Nanobody variants against a bacterial four helix bundle protein

The starting design was a 124-residue nanobody, modelled with its CDR2 and CDR3 loops against the helices and N-terminal loop of a bacterial four helix bundle protein. All structures and binding effects here were computed, not measured.

Target: MVTKRSIVQDMAIKFALEIISLYKFLVKEKEFVISKQLLKSGTSIGANISEALAGQSRKDFIAKMSISSKEARETKYWLFLLQESQLVKYDFTKEIAACDEIVRLLTAIVKTSQSTQN

Starting design: QVQLQESGGGLVQPGGSLRLSCAASGFTIGDYFMSWVRQAPGEGREWVSGIITGFGLTDYADSVKGRFTIARDNVKNTLYLLMDSLKSDDTAVYYCAKGPALLGWYSEDDFDSWGQGTQVTVSS

Computed backbone of the complex, before any changes:
Amino acid sequence: MVTKRSIVQDMAIKFALEIISLYKFLVKEKEFVISKQLLKSGTSIGANISEALAGQSRKDFIAKMSISSKEARETKYWLFLLQESQLVKYDFTKEIAACDEIVRLLTAIVKTSQSTQN
Amino acid sequence: QVQLQESGGGLVQPGGSLRLSCAASGFTIGDYFMSWVRQAPGEGREWVSGIITGFGLTDYADSVKGRFTIARDNVKNTLYLLMDSLKSDDTAVYYCAKGPALLGWYSEDDFDSWGQGTQVTVSS
């Protein structure tokens, strides 16, 4: 039996690992508040994709991918705040761009999944 | 009406190369996960490669990594499979398949539209 694989899941896992690394850096720089929010939302993206892939219906899939999309947008917001606030002297441009790509991809996945449902 | 038309198959010697094409109509490939799936005689379908065409994000089965390249031309609404270093085990009918934007379902049950297939035969 062929094991299911997903480019989206692999991408989300890679991003989650980057967020974990960024979290460690932020804690080292004494940023303890936004970093916790970033870690939670940034790792939830992949967690919800994993739940979507385990789902038993297209409706459940769409629901879980929609939650993942919401978490990706929240993650982008925290990265943007870190960049604009200068709480830590660091250029978050690469992390923001990676997150934006995930936001765009998840939005497209939800949209195409909804349009093919009916 | 969604339609997928494969072409470019043929007879080739081991080590040879082929380029398969899949012309799509009735939808925009940039909005979907597109795949190549192959079926050897007497066997089940095997997912070969997929691409989220609007984002250029690709994946490959382990059996073809480093030898096959999936590509697309979003303007021509056409999917490609560039096959290098072909082996006898690559002999199969190759299908172009349209899936949802989700890449976790690489089986025939997950794809909602299929082409008619193009035969690739690798023979010494």
């Amino acid at each position: 039996m062929v094991t299911k694989r997903s480019i989206v899941q692999d991408m989300a896992i890679k991003f989650a690992l980057e967020i974990i690394s960024l979290y460690k850096f932020l804690v080292k720089e004494k940023e303890f508040v936004i970093s916790k929010q970033l870690l939670k939302s940034g790792t939830s993206i992949g967690a919800n994709i994993s739940e979507a892939l385990a789902g038993q219906s297209r409706k459940d899939f769409i629901a879980k991918m929609s939650i993942s999309s919401k978490e990706a947008r929240e993650t982008k917001y925290w990265l943007f705040l870190l960049q604009e606030s200068q709480l830590v002297k660091y250029d978050f441009t690469k992390e923001i761009a990676a997150c934006d790509e995930i936001v765009r991809l998840l939005t497209a996945i939800v949209k195409t999944s909804q349009s093919t449902q009916n | 009406q969604v339609q997928l038309q494969e072409s470019g198959g043929g007879l080739v010697q081991p080590g040879g190369s082929l380029r398969l094409s899949c012309a799509a109509s009735g939808f925009t490939i940039g909005d979907y996960f597109m795949s190549w799936v192959r079926q050897a005689p007497g066997e089940g379908r095997e997912w070969v490669s997929g691409i989220i065409t609007g984002f250029g994000l690709t994946d490959y089965a382990d059996s073809v990594k480093g030898r096959f390249t999936i590509a697309r031309d979003n303007v021509k609404n056409t999917l490609y499979l560039l096959m290098d270093s072909l082996k006898s085990d690559d002999t199969a009918v190759y299908y172009c398949a349209k899936g949802p934007a989700l890449l976790g379902w690489y089986s025939e049950d997950d794809f909602d539209s299929w082409g008619q297939g193009t035969q690739v035969t690798v023979s010494s």

Numbering is sequential along each chain and follows no antibody scheme. In CDR2, I52 lay against target I7 and L105, F55 against target R104, L105 and A108, and L57 against target I7 and M11. Binder D59 touched target I7 and formed a salt bridge with target R5. Like charges sat close together at binder D59 and target D10, and at binder K65 and target R5. In CDR3, L103 met target V8, W105 covered target K4 and F61, and Y106 rested on target R5 while hydrogen bonding to the backbone of target I7. Each mutant was compared with its parent, the best design up to that point.

Mutant 1. The short version for W105G: likely worse binding. The CDR3 tryptophan had lain against target K4 and F61, and with glycine the binder could not be placed reliably. This parent probably depended on the broad indole ring to cover that surface.

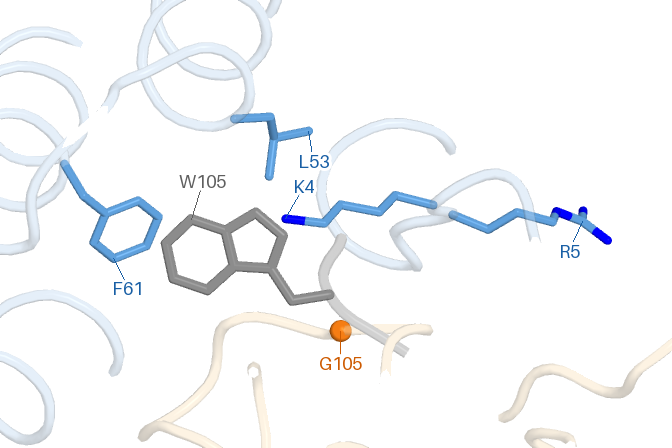
W105G overlaid on the parent's pose near target K4, R5, L53 and F61, with old side chains gray, new ones orange and target residues blue. Only one of the repeated predictions is pictured each time, with dashes for its possible hydrogen bonds; a bond that most other predictions lack is treated as absent in the text.

Mutant 2. Given L103Y, the mutant was expected to fall short of the parent in binding. Leucine had made a nonpolar contact with target V8, whereas tyrosine gave no dependable pose. Its larger, polar-tipped ring may have fitted this part of CDR3 poorly.

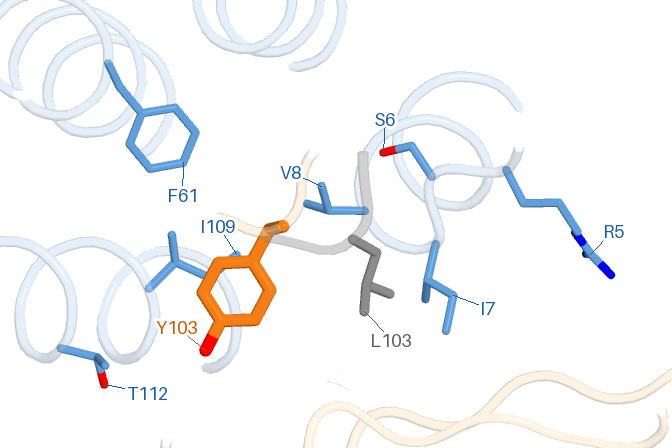
L103Y with target R5, S6, I7, V8 and F61.

Mutant 3. Predicted binding after A101V was worse than the parent's. This CDR3 alanine had only grazed target T112. The valine mutant had no trustworthy placement, so the contacts did not explain the loss.

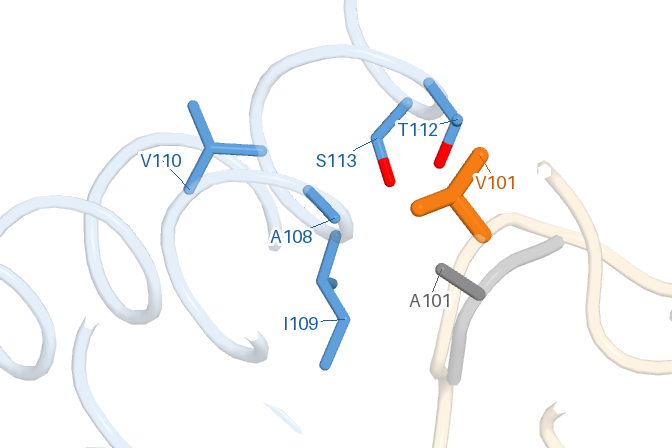
A101V overlaid on the parent's pose near target A108, I109 and T112.

Mutant 4. In short, Y32T was predicted to weaken binding. The CDR1 tyrosine had just reached target T116, and the threonine mutant could not be positioned with confidence. With so little direct contact at stake, the ring may have mattered more for supporting the binder's own loops.

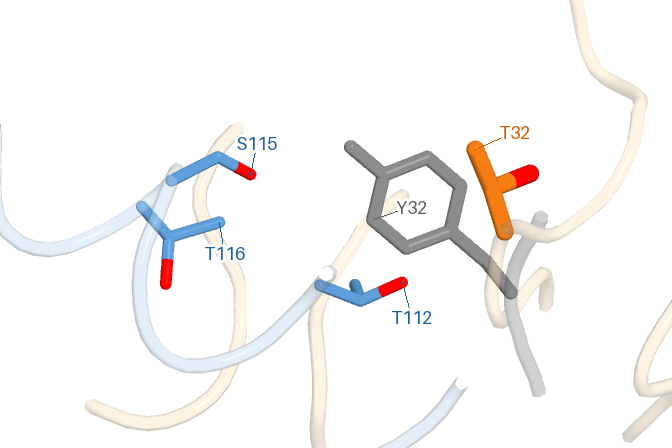
Y32T with target T112, S115 and T116.

Mutant 5. With Y32L+I52M+L57H, the binder was expected to trail the parent. Beyond the light touch of Y32 on target T116, this altered both CDR2 side chains flanking target I7, which had also met target L105 and M11. No reliable pose emerged. Polar histidine and flexible methionine may have suited that hydrophobic patch less well, but no mutation could be singled out.

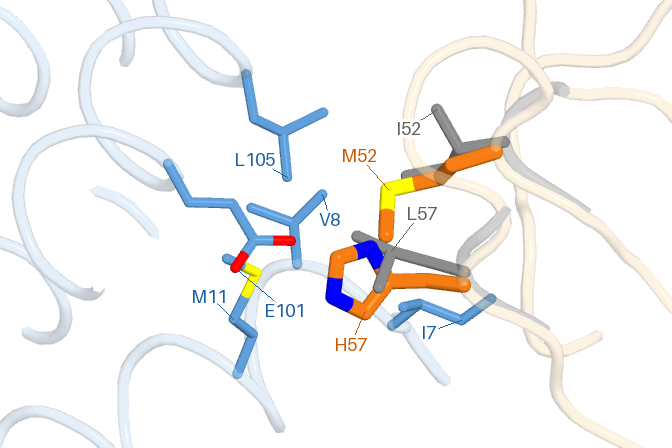
L57H and I52M overlaid on the parent's pose near target I7, M11 and L105.

Mutant 6. Computed binding after T58F+L103W+G104T was poorer than the parent's. Binder T58 had skimmed target I7, L103 had rested on target V8, and G104 had brushed target R5, S6 and L53. Every replacement added bulk, so crowding was plausible, although the pose was too uncertain to show it. The starting design remained the parent.

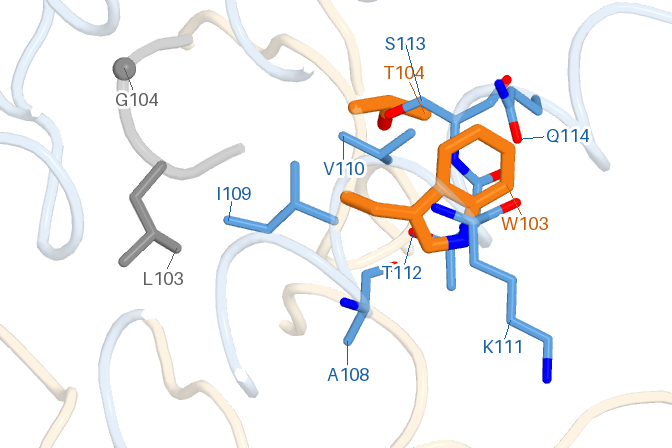
L103W and G104T overlaid on the parent's pose, with target A108 through Q114.

Mutant 7. The short version for A101I+L103A+W105G: likely far better binding. The binder shifted, and I101 settled on target I109, where alanine had only grazed T112. A103 lightly touched target S6, Q9 and L53, while binder L102 took over the contact with target V8. G105 retained just a trace of contact with target K4. Binder D59 switched its salt bridge from target R5 to K4, binder Y106 left R5, and binder K65 came near the like-charged K4. Since W105G alone had hurt, the mutations probably worked together to reseat CDR3 on its aliphatic side chains. This became the parent.

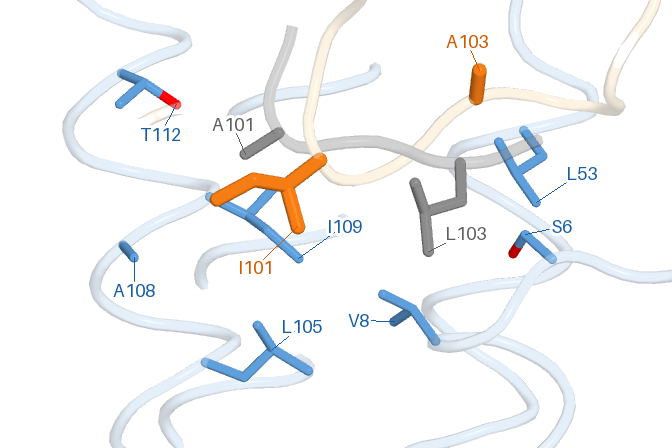
L103A and A101I with target S6, V8, L53, I109 and T112.

Mutant 8. Given D59G, the mutant was expected to bind less well than the parent. Glycine gave up the salt bridge to target K4 and scarcely reached target I7. The pose moved, separating binder I52 from target I7 and binder L102 from target I49. Binder K65 also drew away from K4, but that relief apparently did not make up for the missing aspartate.

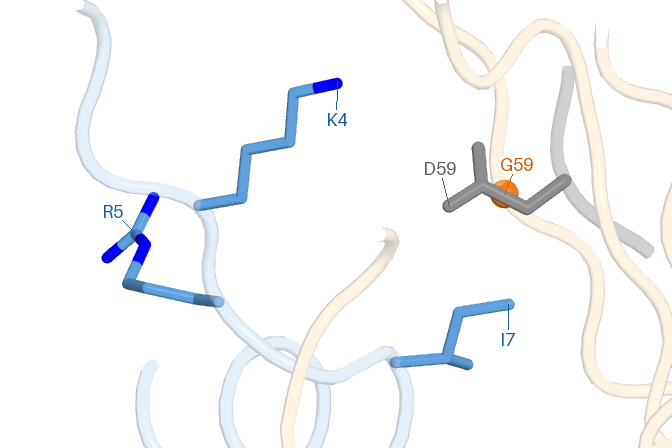
D59G with target K4, R5 and I7.

Mutant 9. Modelled binding after D112L was better than the parent's. Neither side chain at this CDR3 position touched the target consistently, so direct contacts offered no explanation. Removing a charge may have influenced the loop's conformation. The mutation was carried forward.

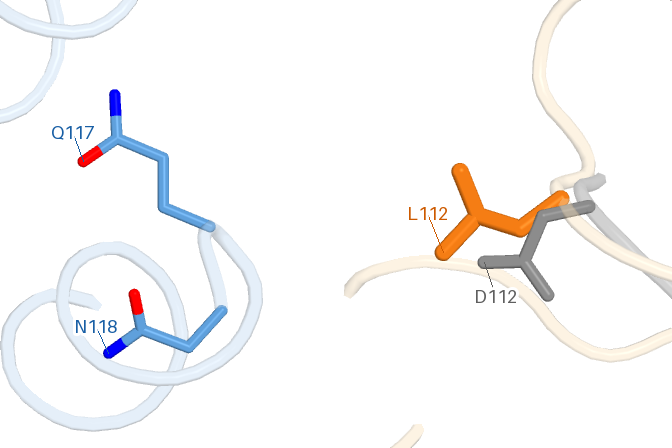
Binder D112L with target Q117 and N118.

Mutant 10. In brief, L102V was predicted to make binding far worse. Leucine had filled a hydrophobic pocket lined by target V8, I49, L53, F61 and M65. Valine kept V8 and F61 and met I109, but was apparently too short to reach the rest. The salt bridge from binder D59 to target K4 broke, binder Y106 left target S6, and binder F55 traded target A108 for E101.

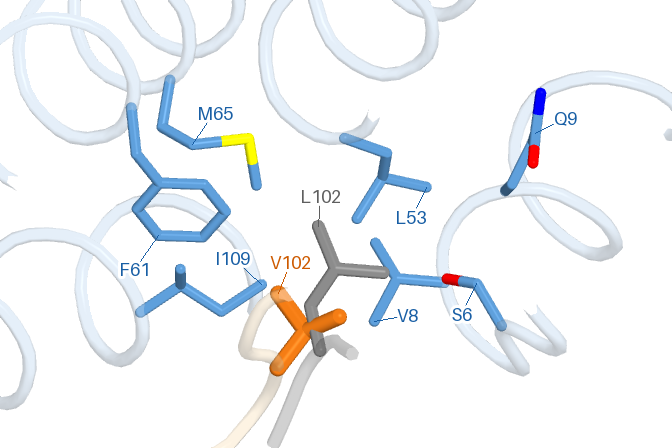
L102V with target V8, L53, F61, M65 and I109.

Mutant 11. With F33I+I52L+L102V, the binder was expected to fall far short of the parent. F33 in CDR1 had leaned on target I7, I52 on target I7 and L105, and L102 had occupied the pocket. No convincing pose was found. L102V was already very damaging alone and could have accounted for the loss.

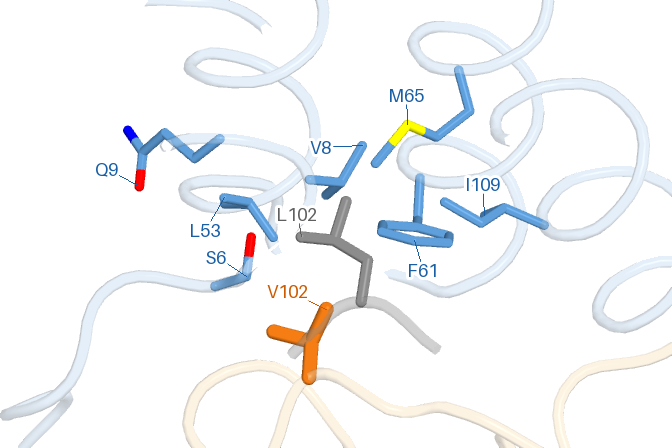
L102V in the triple mutant, with target V8, L53, F61 and M65.

Mutant 12. Predicted binding after I52L was far below the parent's. Leucine stayed on target I7 but lost target L105, and a new backbone hydrogen bond from binder A103 to target S6 did not compensate. The two side chains are isomers, which suggested that isoleucine's branching let it bridge the two target helices.

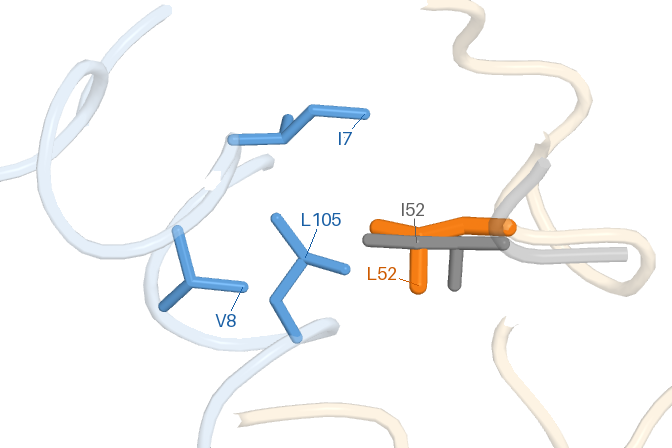
I52L with target I7, V8 and L105.

Mutant 13. The short version for A103F: likely much worse binding. Alanine had sat just within reach of target S6, Q9 and L53, and phenylalanine left the binder without a credible placement. As with the earlier tyrosine and tryptophan, there seemed to be little room for a ring.

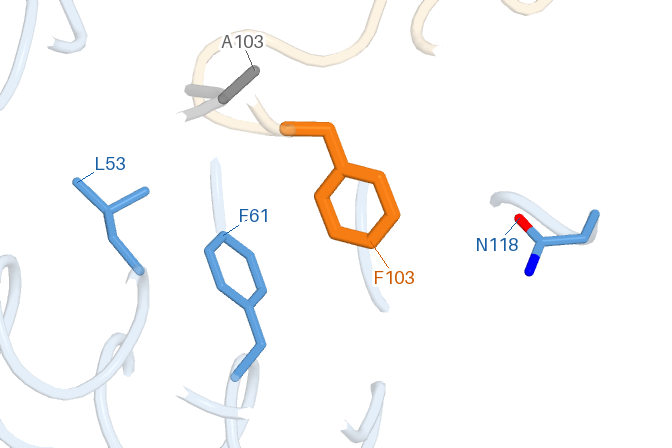
A103F with target L53, F61 and N118.

Mutant 14. Given D59W, the mutant was expected to bind far more weakly than the parent. Aspartate had paired with target K4 and lain against target I7, while the tryptophan mutant had no reliable pose. Like glycine, tryptophan cannot form that salt bridge, and its bulk may have added a clash.

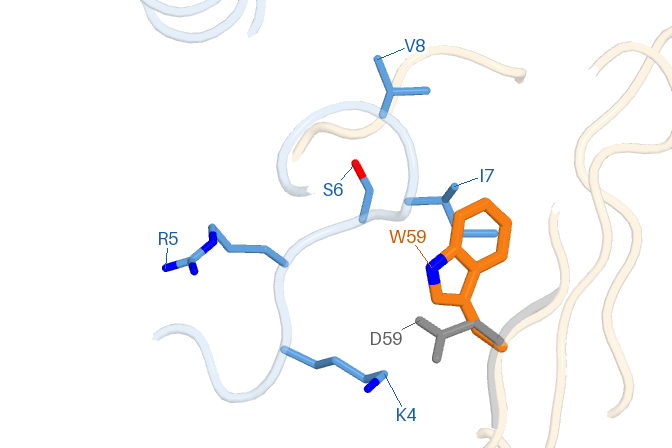
D59W overlaid on the parent's pose near target K4 through V8.

Mutant 15. Computed binding after L102P was far worse than the parent's. Proline left the pocket and only grazed target I109. As the binder moved, D59 lost target I7 and Y106 lost target S6. Binder Y32 met target T112, and backbone hydrogen bonds formed from I101 to target T112 and from A103 to target S6, but these apparently could not replace a buried leucine.

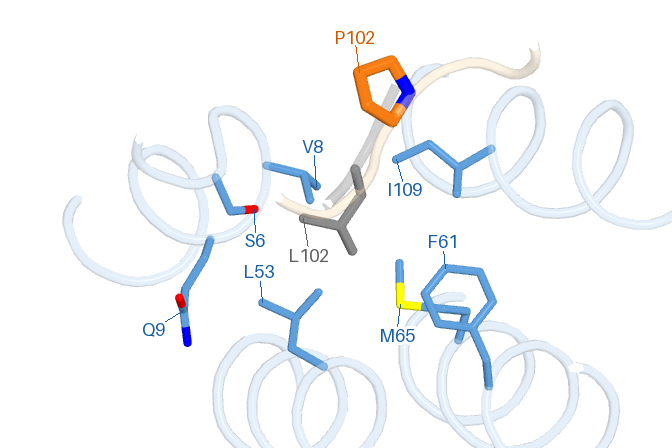
L102P with target V8, L53, F61, M65 and I109.

Mutant 16. In short, I29F was predicted to improve binding. Neither residue at this CDR1 position made lasting contact with the target. Elsewhere, binder L102 lost target I49 and binder Y106 lost target S6, so the contacts did not explain the gain. Phenylalanine may have filled space beneath CDR1 better. This became the parent.

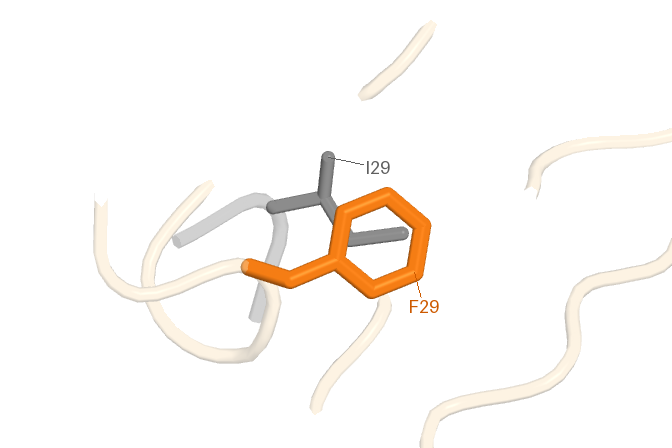
I29F, with no target residue near enough to be drawn.

Mutant 17. With D31N+L102V+G104L, the binder was expected to lag behind the parent. N31 kept the contact with target T112, and L104 brushed target L53 as glycine had. V102 held target F61 and gained I109 but lost V8, L53 and M65, while framework W47 came off target K4. The underfilled pocket was the likeliest cause, given the result for L102V alone.

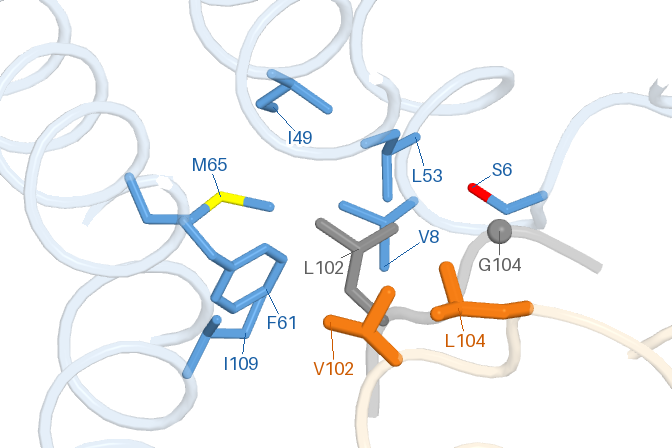
L102V and G104L with target V8, L53, F61, M65 and I109.

Mutant 18. Predicted binding after L102P, now alongside F29, was far worse than the parent's. Proline gave up the pocket and merely skimmed target S6 and V8. In the shifted pose, binder I101 reached target L105, and binder A103 met target F61 and made a backbone hydrogen bond to target S6. Binder W47 and Y106 lost target K4, and binder F55 lost target A108. Again, the short, rigid ring seemed unable to stand in for leucine.

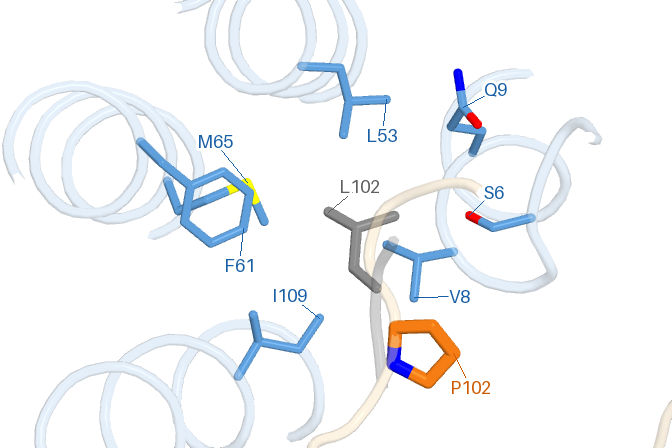
L102P with target S6, V8, L53, F61 and M65.

The best design was mutant 16, carrying I29F+A101I+L103A+W105G+D112L. It was predicted to bind far better than the start, with moderate confidence in its modelled interface.

Final design: QVQLQESGGGLVQPGGSLRLSCAASGFTFGDYFMSWVRQAPGEGREWVSGIITGFGLTDYADSVKGRFTIARDNVKNTLYLLMDSLKSDDTAVYYCAKGPILAGGYSEDDFLSWGQGTQVTVSS

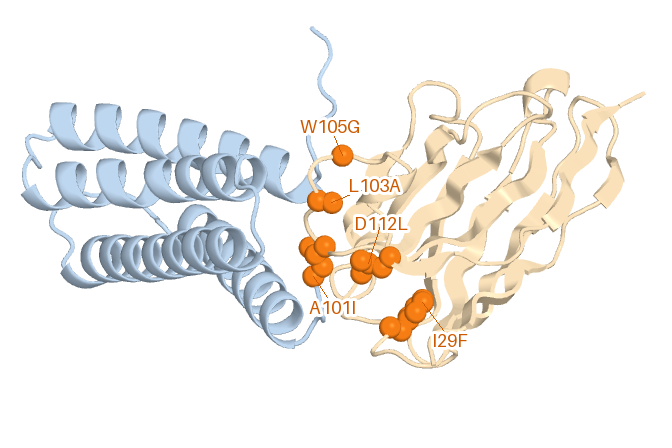
The final complex, with the target pale blue, the binder pale orange and side chains that differ from the start as orange spheres.

Against this target, the predictions favored closely fitted hydrophobic side chains. In CDR3, that meant leucine at 102 in the pocket of target V8, L53, F61 and M65, and isoleucine at 101 on target A108 and I109. That isoleucine and the small residues at 103 and 105 were supported only as a set. In CDR2, isoleucine at 52 spanned target I7 and L105, flanked by aliphatic L57 on target I7 and M11 and aromatic F55, never varied, on target R104, L105 and A108. An acidic side chain at 59 was favored opposite target K4, which also lay against binder W47 and Y106. Away from the interface, the predictions preferred hydrophobic F29 and L112 in the binder. They argued against valine or proline at 102, aromatic rings at 103, leucine at 52, threonine at 32, and giving up the aspartate at 59.